# Side-chain replacements in a minibinder for SpoVG

The target is septation protein SpoVG from Bacteria candidate phyla.

Target sequence: MQITEVKVFPAKENGRLKAYATIVFDNSFIIRDLKIIEGNKGHFVSMPSRRRKDGTFRDIVHPLNSETRQAIEDSVIKEYHNSVESV

Starting minibinder: SFSAKNAMGDFLDAQIEAAKEGPISANDLQAKFDAFYADAMKKAGGDKKEARLMRRYARHFNRFARMMKKATGYVSYSDLLHFRVELFNQ

Predicted structure:
């Protein structure tokens, strides 16, 4: 499975949630509502999740191995940085 | 000088990294926070502003940890990320 498209949509406020993202695999499968969150030394990427009645969050989708998680994170963060380079 | 916000962020970021491989025991997380909190309050020293902020973070964290214990006993990557965002957007 190859990531074939990444789009990033900046969040409207100056909080730690910086943006939302979509990714497309093999031009054939889309995942929406990934989030880019600023940490102290870098960014985290959150998978789409559902808030349960007990207050916990459960990922709707998630990578099954570290290589796939890293590929998603790297692609999303790279596109986020490209999106913030404009004047 | 000591920053409660920066220390809390570092603590949470470390837990978020650890949770990438799977949910963390809520009891283990609480124990780590208790040790962190004790150290953070020592580092705040007589700085009343930073000490007050650290106590505020502890109230929010303890409520969060208690909710996770009651719900599943575990804290996921997503749980921690949402908590981090909400904590610092106040």
């Amino acid at each position: 499975m190859q990531i074939t498209e990444v789009k990033v949509f900046p969040a409207k406020e100056n909080g730690r949630l910086k943006a939302y993202a979509t990714i497309v695999f093999d031009n054939s499968f889309i995942i929406r509502d990934l989030k880019i969150i600023e940490g102290n030394k870098g960014h985290f990427v959150s998978m789409p999740s559902r808030r349960r009645k007990d207050g916990t969050f459960r990922d709707i989708v998630h990578p099954l191995n570290s290589e796939t998680r890293q590929a998603i994170e790297d692609s999303v963060i790279k596109e986020y940085h490209n999106s913030v380079e404009s004047v | 000088s000591f920053s409660a916000k920066n220390a809390m962020g570092d603590f949470l970021d470390a837990q978020i990294e650890a949770a990438k491989e799977g949910p963390i025991s809520a009891n283990d997380l609480q124990a780590k926070f208790d040790a962190f909190y004790a150290d953070a309050m020592k580092k705040a020293g007589g700085d009343k502003k930073e000490a007050r902020l650290m106590r505020r973070y502890a109230r929010h964290f303890n409520r969060f940890a208690r909710m996770m214990k009651k719900a599943t006993g575990y804290v996921s990557y997503s749980d921690l990320l949402h908590f981090r965002v909400e904590l610092f957007n106040q």

Every structure and every effect on binding described here is a computational prediction, not a measurement.

## Helices 1 and 4 around target F44 and V45

Round 1 combines I16Q and E21Q. Binder I16, in helix 1, rests against target F44, and E21, in the following loop, hydrogen-bonds to target S66. The predicted verdict is a severely impaired binder, for which no reliable complex emerges. A polar amide may suit the aromatic ring poorly, but the two replacements cannot be judged separately.

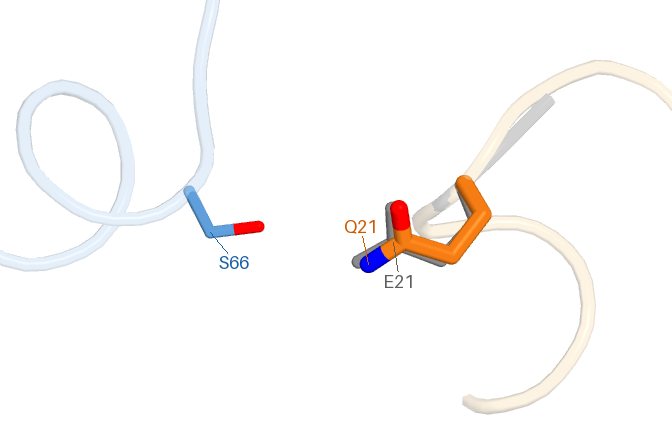
E21Q near target S66, laid onto the parent's pose, with the old side chain gray, the new one orange and target residues blue. Only one of the repeated predictions is pictured each time, with dashes for its possible hydrogen bonds; only those that persist from model to model count as bonds in the text.

Round 2 makes K20V in the same loop, where the lysine forms a salt bridge with target E73. The modelled hold on the target is far looser, and the binder's placement becomes uncertain. Valine has neither the reach nor the charge to pair with E73, and its branched shape may also disturb the loop.

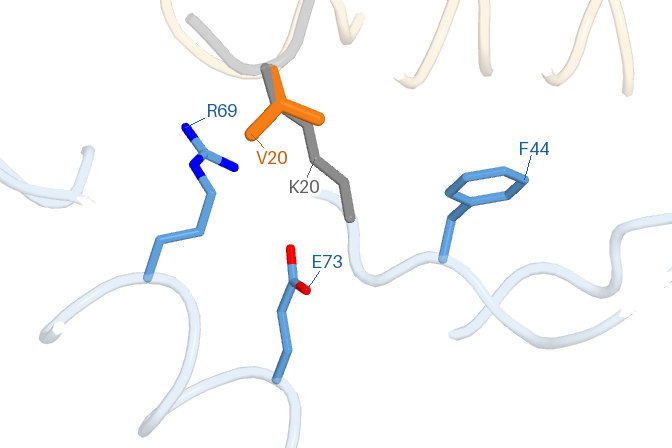
K20V laid onto the parent's pose, with target F44, R69 and E73.

Round 3 pairs Y77E with D79A in helix 4. Y77 lies against target V45 and hydrogen-bonds to its backbone, while D79 contacts target T56 and bonds to the backbone of F57. This variant is predicted to bind far less avidly than the parent sequence, the best design so far, and no dependable pose is found. Glutamate may be repelled by target E73, and alanine has no side-chain group to accept a hydrogen bond. Either could be responsible.

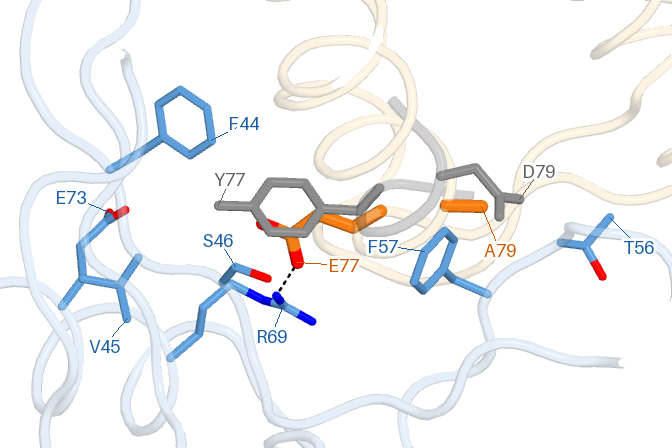
Y77E and D79A, with target V45, T56, F57 and E73.

Round 4 introduces I16F at the helix 1 contact with target F44. Affinity is estimated to be far lower than the parent's, and the complex is poorly defined. Phenylalanine is still hydrophobic, so its size or shape is the probable difficulty.

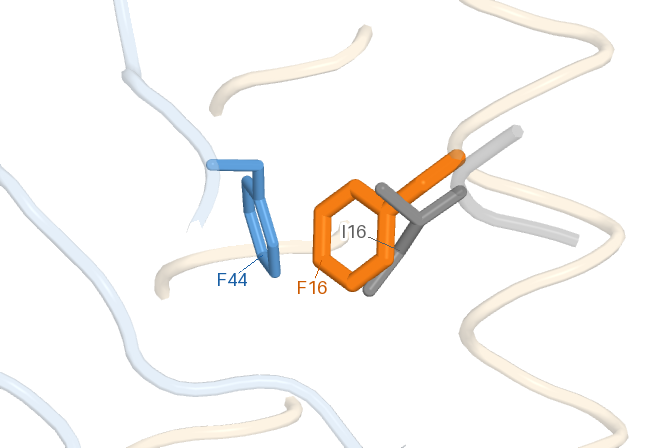
I16F beside target F44.

Round 5 combines M67R and Y77R. M67, in helix 3, lies against target G55, and Y77 engages target V45. The prediction is an improved binder, which becomes the parent sequence. R67 only grazes target D54 and G55. R77 keeps the backbone bond to V45 and forms a salt bridge with target E73, despite the like charge of target R69 nearby. Meanwhile binder K20 gives up its bridge to E73, and binder E17 leaves F44. R77 has the more substantial contacts, but the gain belongs to the pair.

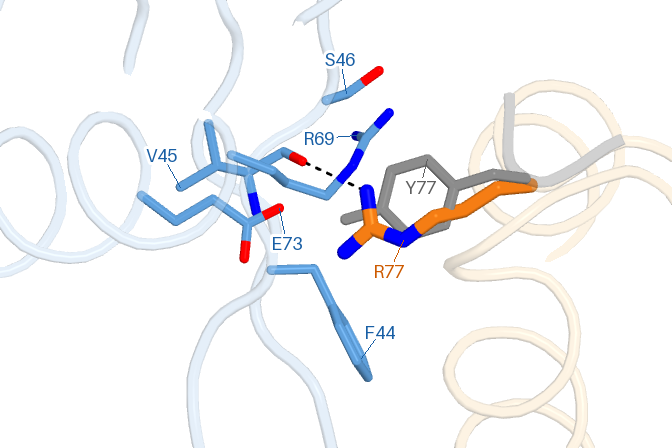
Y77R with target V45, R69 and E73.

## The periphery and the helix 1 face

Round 6 makes T72Y and N89Y. T72, in helix 3, brushes target D54, while N89, at the end of helix 4, contacts target G15 and bonds to the backbone of R16. The computed hold is much looser, with no trustworthy binding arrangement. Either large ring might crowd its target loop.

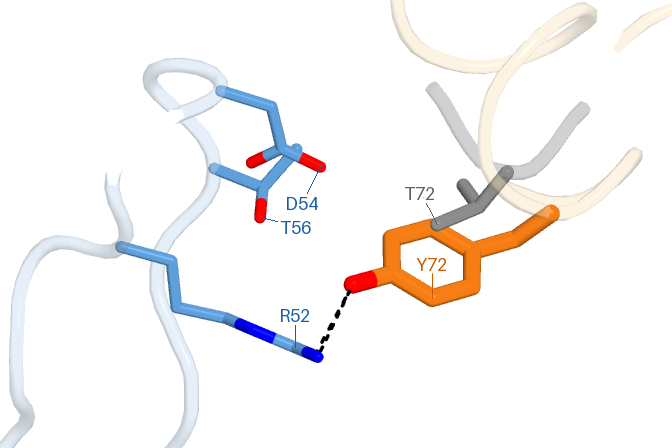
T72Y with target R52, D54 and T56.

Round 7 places A44I in helix 2, at a position with no consistent target contact. The variant is expected to bind about as well as the parent sequence, which is retained. Isoleucine also stays clear of the target, so its extra hydrophobic surface probably has nothing to bind.

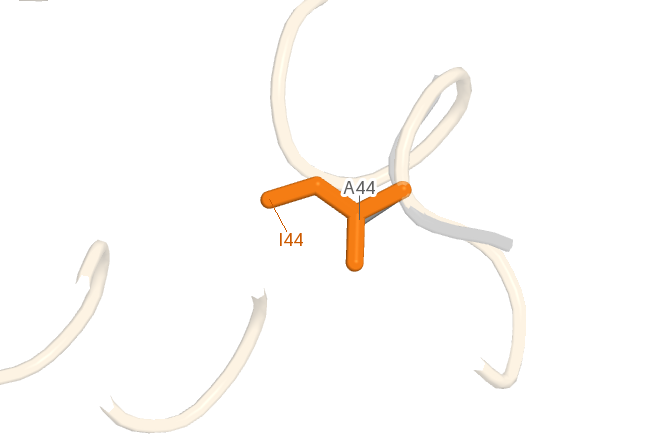
A44I, with no target residue close enough to be drawn.

Round 8 makes E17L in helix 1, where the glutamate no longer has a stable target contact. Affinity is estimated to be higher than the parent's, and the replacement is carried forward. The leucine settles against target F44. A nonpolar side chain plausibly covers this ring better than a carboxylate, which prefers to stay hydrated.

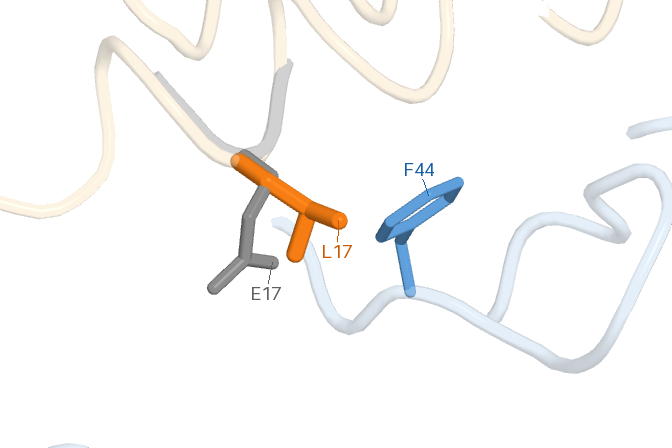
E17L beside target F44.

Round 9 introduces D13E. This helix 1 aspartate bonds to the backbone of target N40 and leans on F44. The predicted verdict is a greatly impaired binder, without a reliable pose. Because the charge is unchanged, length is the likely cause: an additional methylene could push the carboxylate out of register with the target loop.

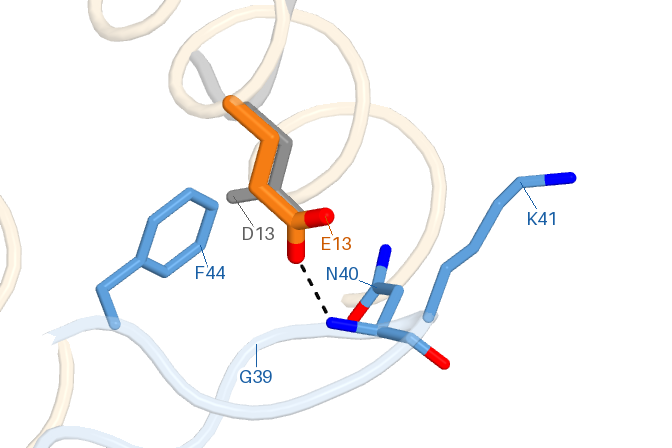
D13E with target G39, N40, K41 and F44.

## Helices 3 and 4 along the target strands

Round 10 makes S78A in helix 4, where the serine touches target F57 and hydrogen-bonds to D59. The modelled hold is tighter, and this variant becomes the parent sequence. Alanine keeps the F57 contact and forgoes the hydrogen bond. Its stronger helix preference and nonpolar methyl group may be worth more than a polar contact for which water can compete.

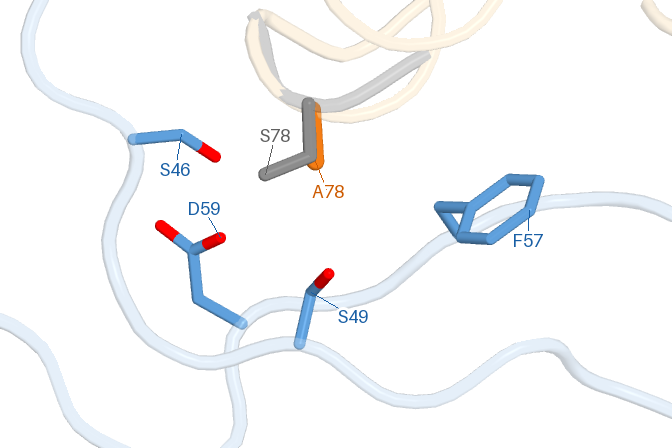
S78A with target S46, F57 and D59.

Round 11 introduces L81I at the helix 4 position that packs against target I37, F44 and S46. The variant is predicted to bind less avidly than the parent sequence and is set aside. Isoleucine reaches the same three residues, and binder S76 and D79 gain contacts with target R58, but binder D13 loses its packing against F44. Branching next to the backbone may fit the site or the helix less well, although the contacts alone do not settle this.

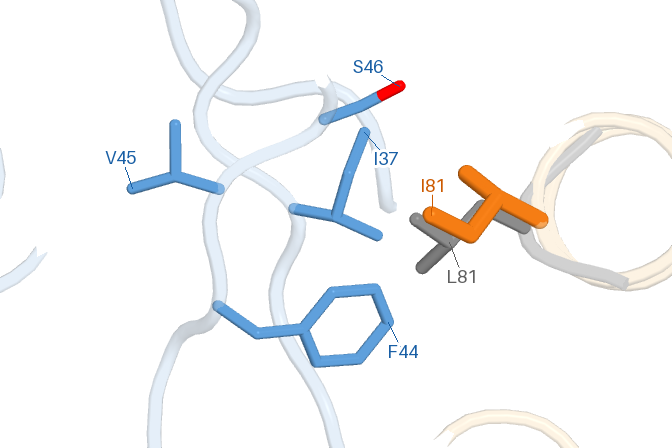
L81I with target I37, F44 and S46.

Round 12 makes R67K in helix 3, where the arginine skims target D54 and G55. Estimated affinity is close to the parent's, and arginine stays. Lysine makes the same marginal contacts, suggesting that this edge position does not discriminate between the two cations.

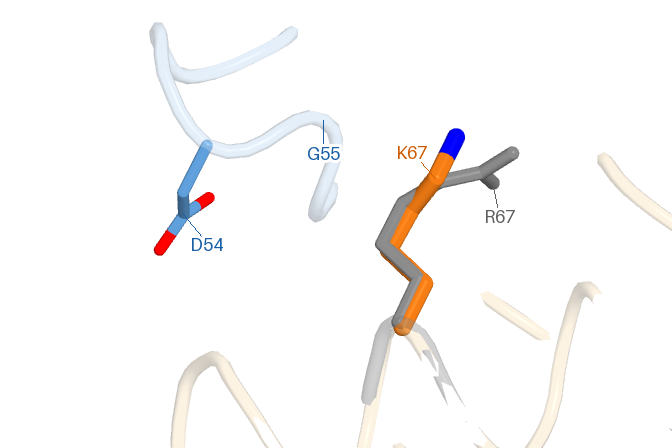
R67K with target D54 and G55.

Round 13 combines E21Q and D79P. E21 now only brushes target S66, while D79 still contacts target T56 and the F57 backbone. The prediction is a severely impaired binder that cannot be placed with confidence. Proline removes the carboxylate and constrains the helix 4 backbone. However, both E21Q and the loss of D79 appear only in paired replacements, so neither can be assigned the blame.

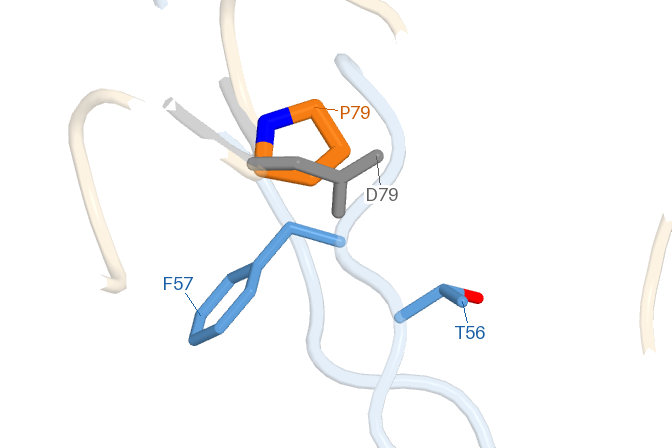
D79P with target T56 and F57.

## The target's R16 loop and the two ends of helix 4

Round 14 makes R84E in helix 4. The arginine bonds to the target E38 backbone and to N40 and touches G39, but lies near the like charge of target R16. The computed hold is neither tighter nor looser, and the parent is retained. Glutamate forms a salt bridge with R16, binder F88 packs against R16, and binder D13 gains contact with G39 and N40. These gains may simply offset the arginine's lost hydrogen bonds.

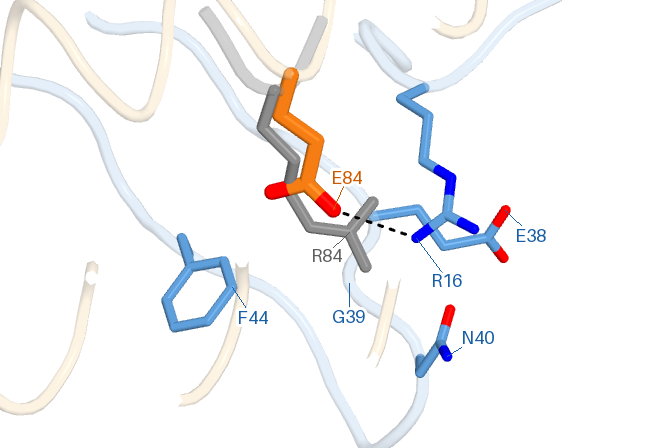
R84E with target R16, E38, G39 and N40.

Round 15 pairs R84L with N89D. R84 has the contacts just described, and N89 bonds to the backbone of target R16. The variant is predicted to bind more avidly than the parent sequence, and both replacements are carried forward. L84 packs against R16, while D89 contacts target G15 and R16 and bonds to the backbone of target R16 and L17. In helix 1, N6 gains a bond to target N40 and D13 packs against G39 and N40. Leucine may help by relieving charge repulsion while offering a nonpolar surface to the long R16 side chain, though this round does not separate it from D89.

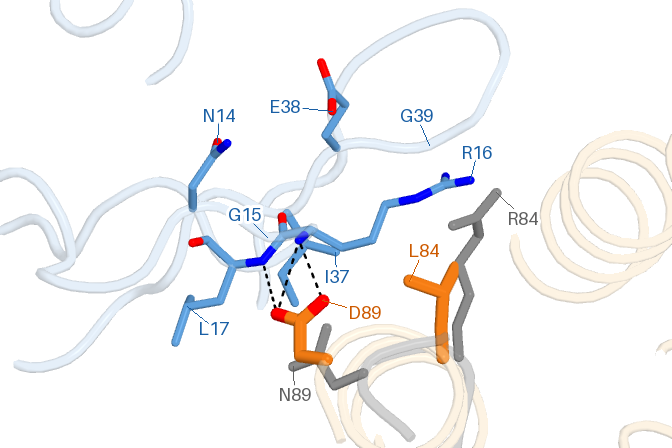
R84L and N89D with target G15, R16, L17 and E38.

Round 16 introduces S76V in the loop before helix 4, where the serine bonds to the backbone of target F57. Estimated affinity is close to the parent's, so serine remains. Valine only grazes F57, and binder D79 loses its packing against target T56. Neither lost contact appears essential here.

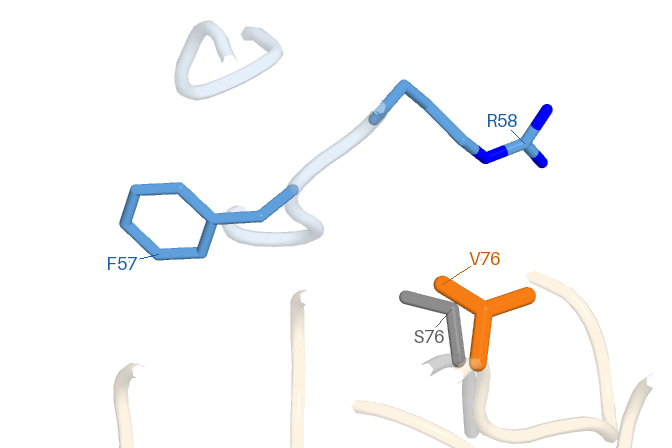
S76V with target F57 and R58.

Round 17 makes D89N, reverting the residue that bonds to the backbone of target R16 and L17. The predicted verdict is an equivalent binder, and the parent keeps its aspartate. Asparagine makes only glancing contact with target E13 and G15. The aspartate's bonds therefore seem to add little, which points to R84L as the main contributor in round 15.

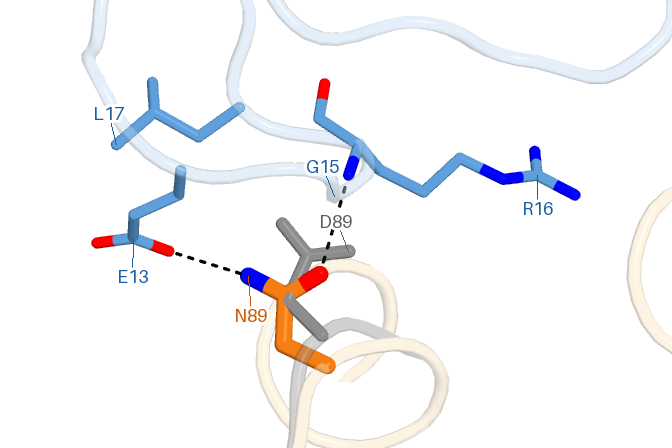
D89N with target E13, G15, R16 and L17.

Round 18 makes G9Y in helix 1, where the glycine lies just within reach of target N40. The modelled hold is far looser. Tyrosine bonds to target R16 and packs against R16, G39 and N40, but binder N6 loses its bonds to N40 and D89 loses its bond to target L17. The ring probably acts as a wedge, making contacts of its own at the expense of the surrounding fit.

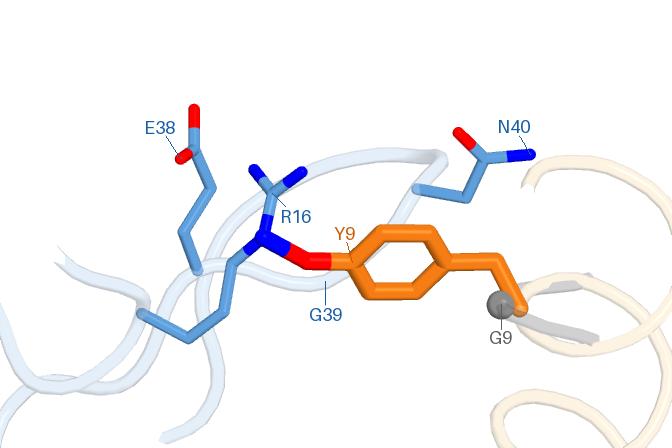
G9Y with target R16, G39 and N40.

Round 19 introduces R77Q. The arginine bonds to the target V45 backbone and pairs with E73, close to target R69. The variant is expected to bind about as well as the parent sequence and is not adopted. Glutamine merely brushes R69, while binder K20 resumes its salt bridge with E73. That exchange of partners, together with reduced repulsion from R69, may compensate for the lost contacts.

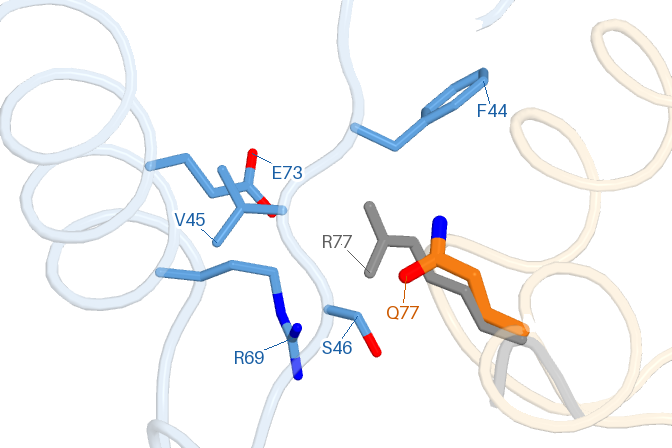
R77Q with target V45, R69 and E73.

## The complete interface

The best design is that of round 15, carrying E17L, M67R, Y77R, S78A, R84L and N89D. It is predicted to bind far better than the starting minibinder, with a confidently modelled interface.

Best sequence: SFSAKNAMGDFLDAQILAAKEGPISANDLQAKFDAFYADAMKKAGGDKKEARLMRRYARHFNRFARRMKKATGYVSRADLLHFLVELFDQ

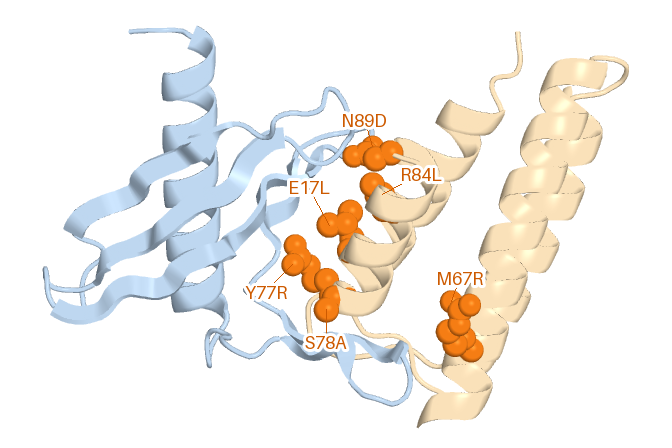
The whole final complex, with the target pale blue, the binder pale orange and side chains that differ from the start as orange spheres.

The predictions favor closely fitted aliphatic side chains over target I37 and F44: isoleucine at binder position 16 and leucine at 17 and 81, with V85 alongside. They prefer alanine to serine at 78, against target F57, and leucine at 84, against target R16, where charge reversal alone brings no clear gain.

Among the polar contacts, the predictions favor a short aspartate at binder position 13, which joins N6 and D10 in holding the target's N40 loop. A positive partner for target E73 also seems useful, supplied by either K20 or R77. D79 engages target T56, F57 and R58 and is prudent to retain, although it is never replaced alone. Binder positions 44, 67, 76 and 89 tolerate the individual replacements tried.

The models disfavor aromatic bulk at binder positions 9 and 16, a longer acid at 13, valine at 20 and isoleucine at 81. On this target, predicted binding follows the fit of each side chain more closely than the number of contacts it makes.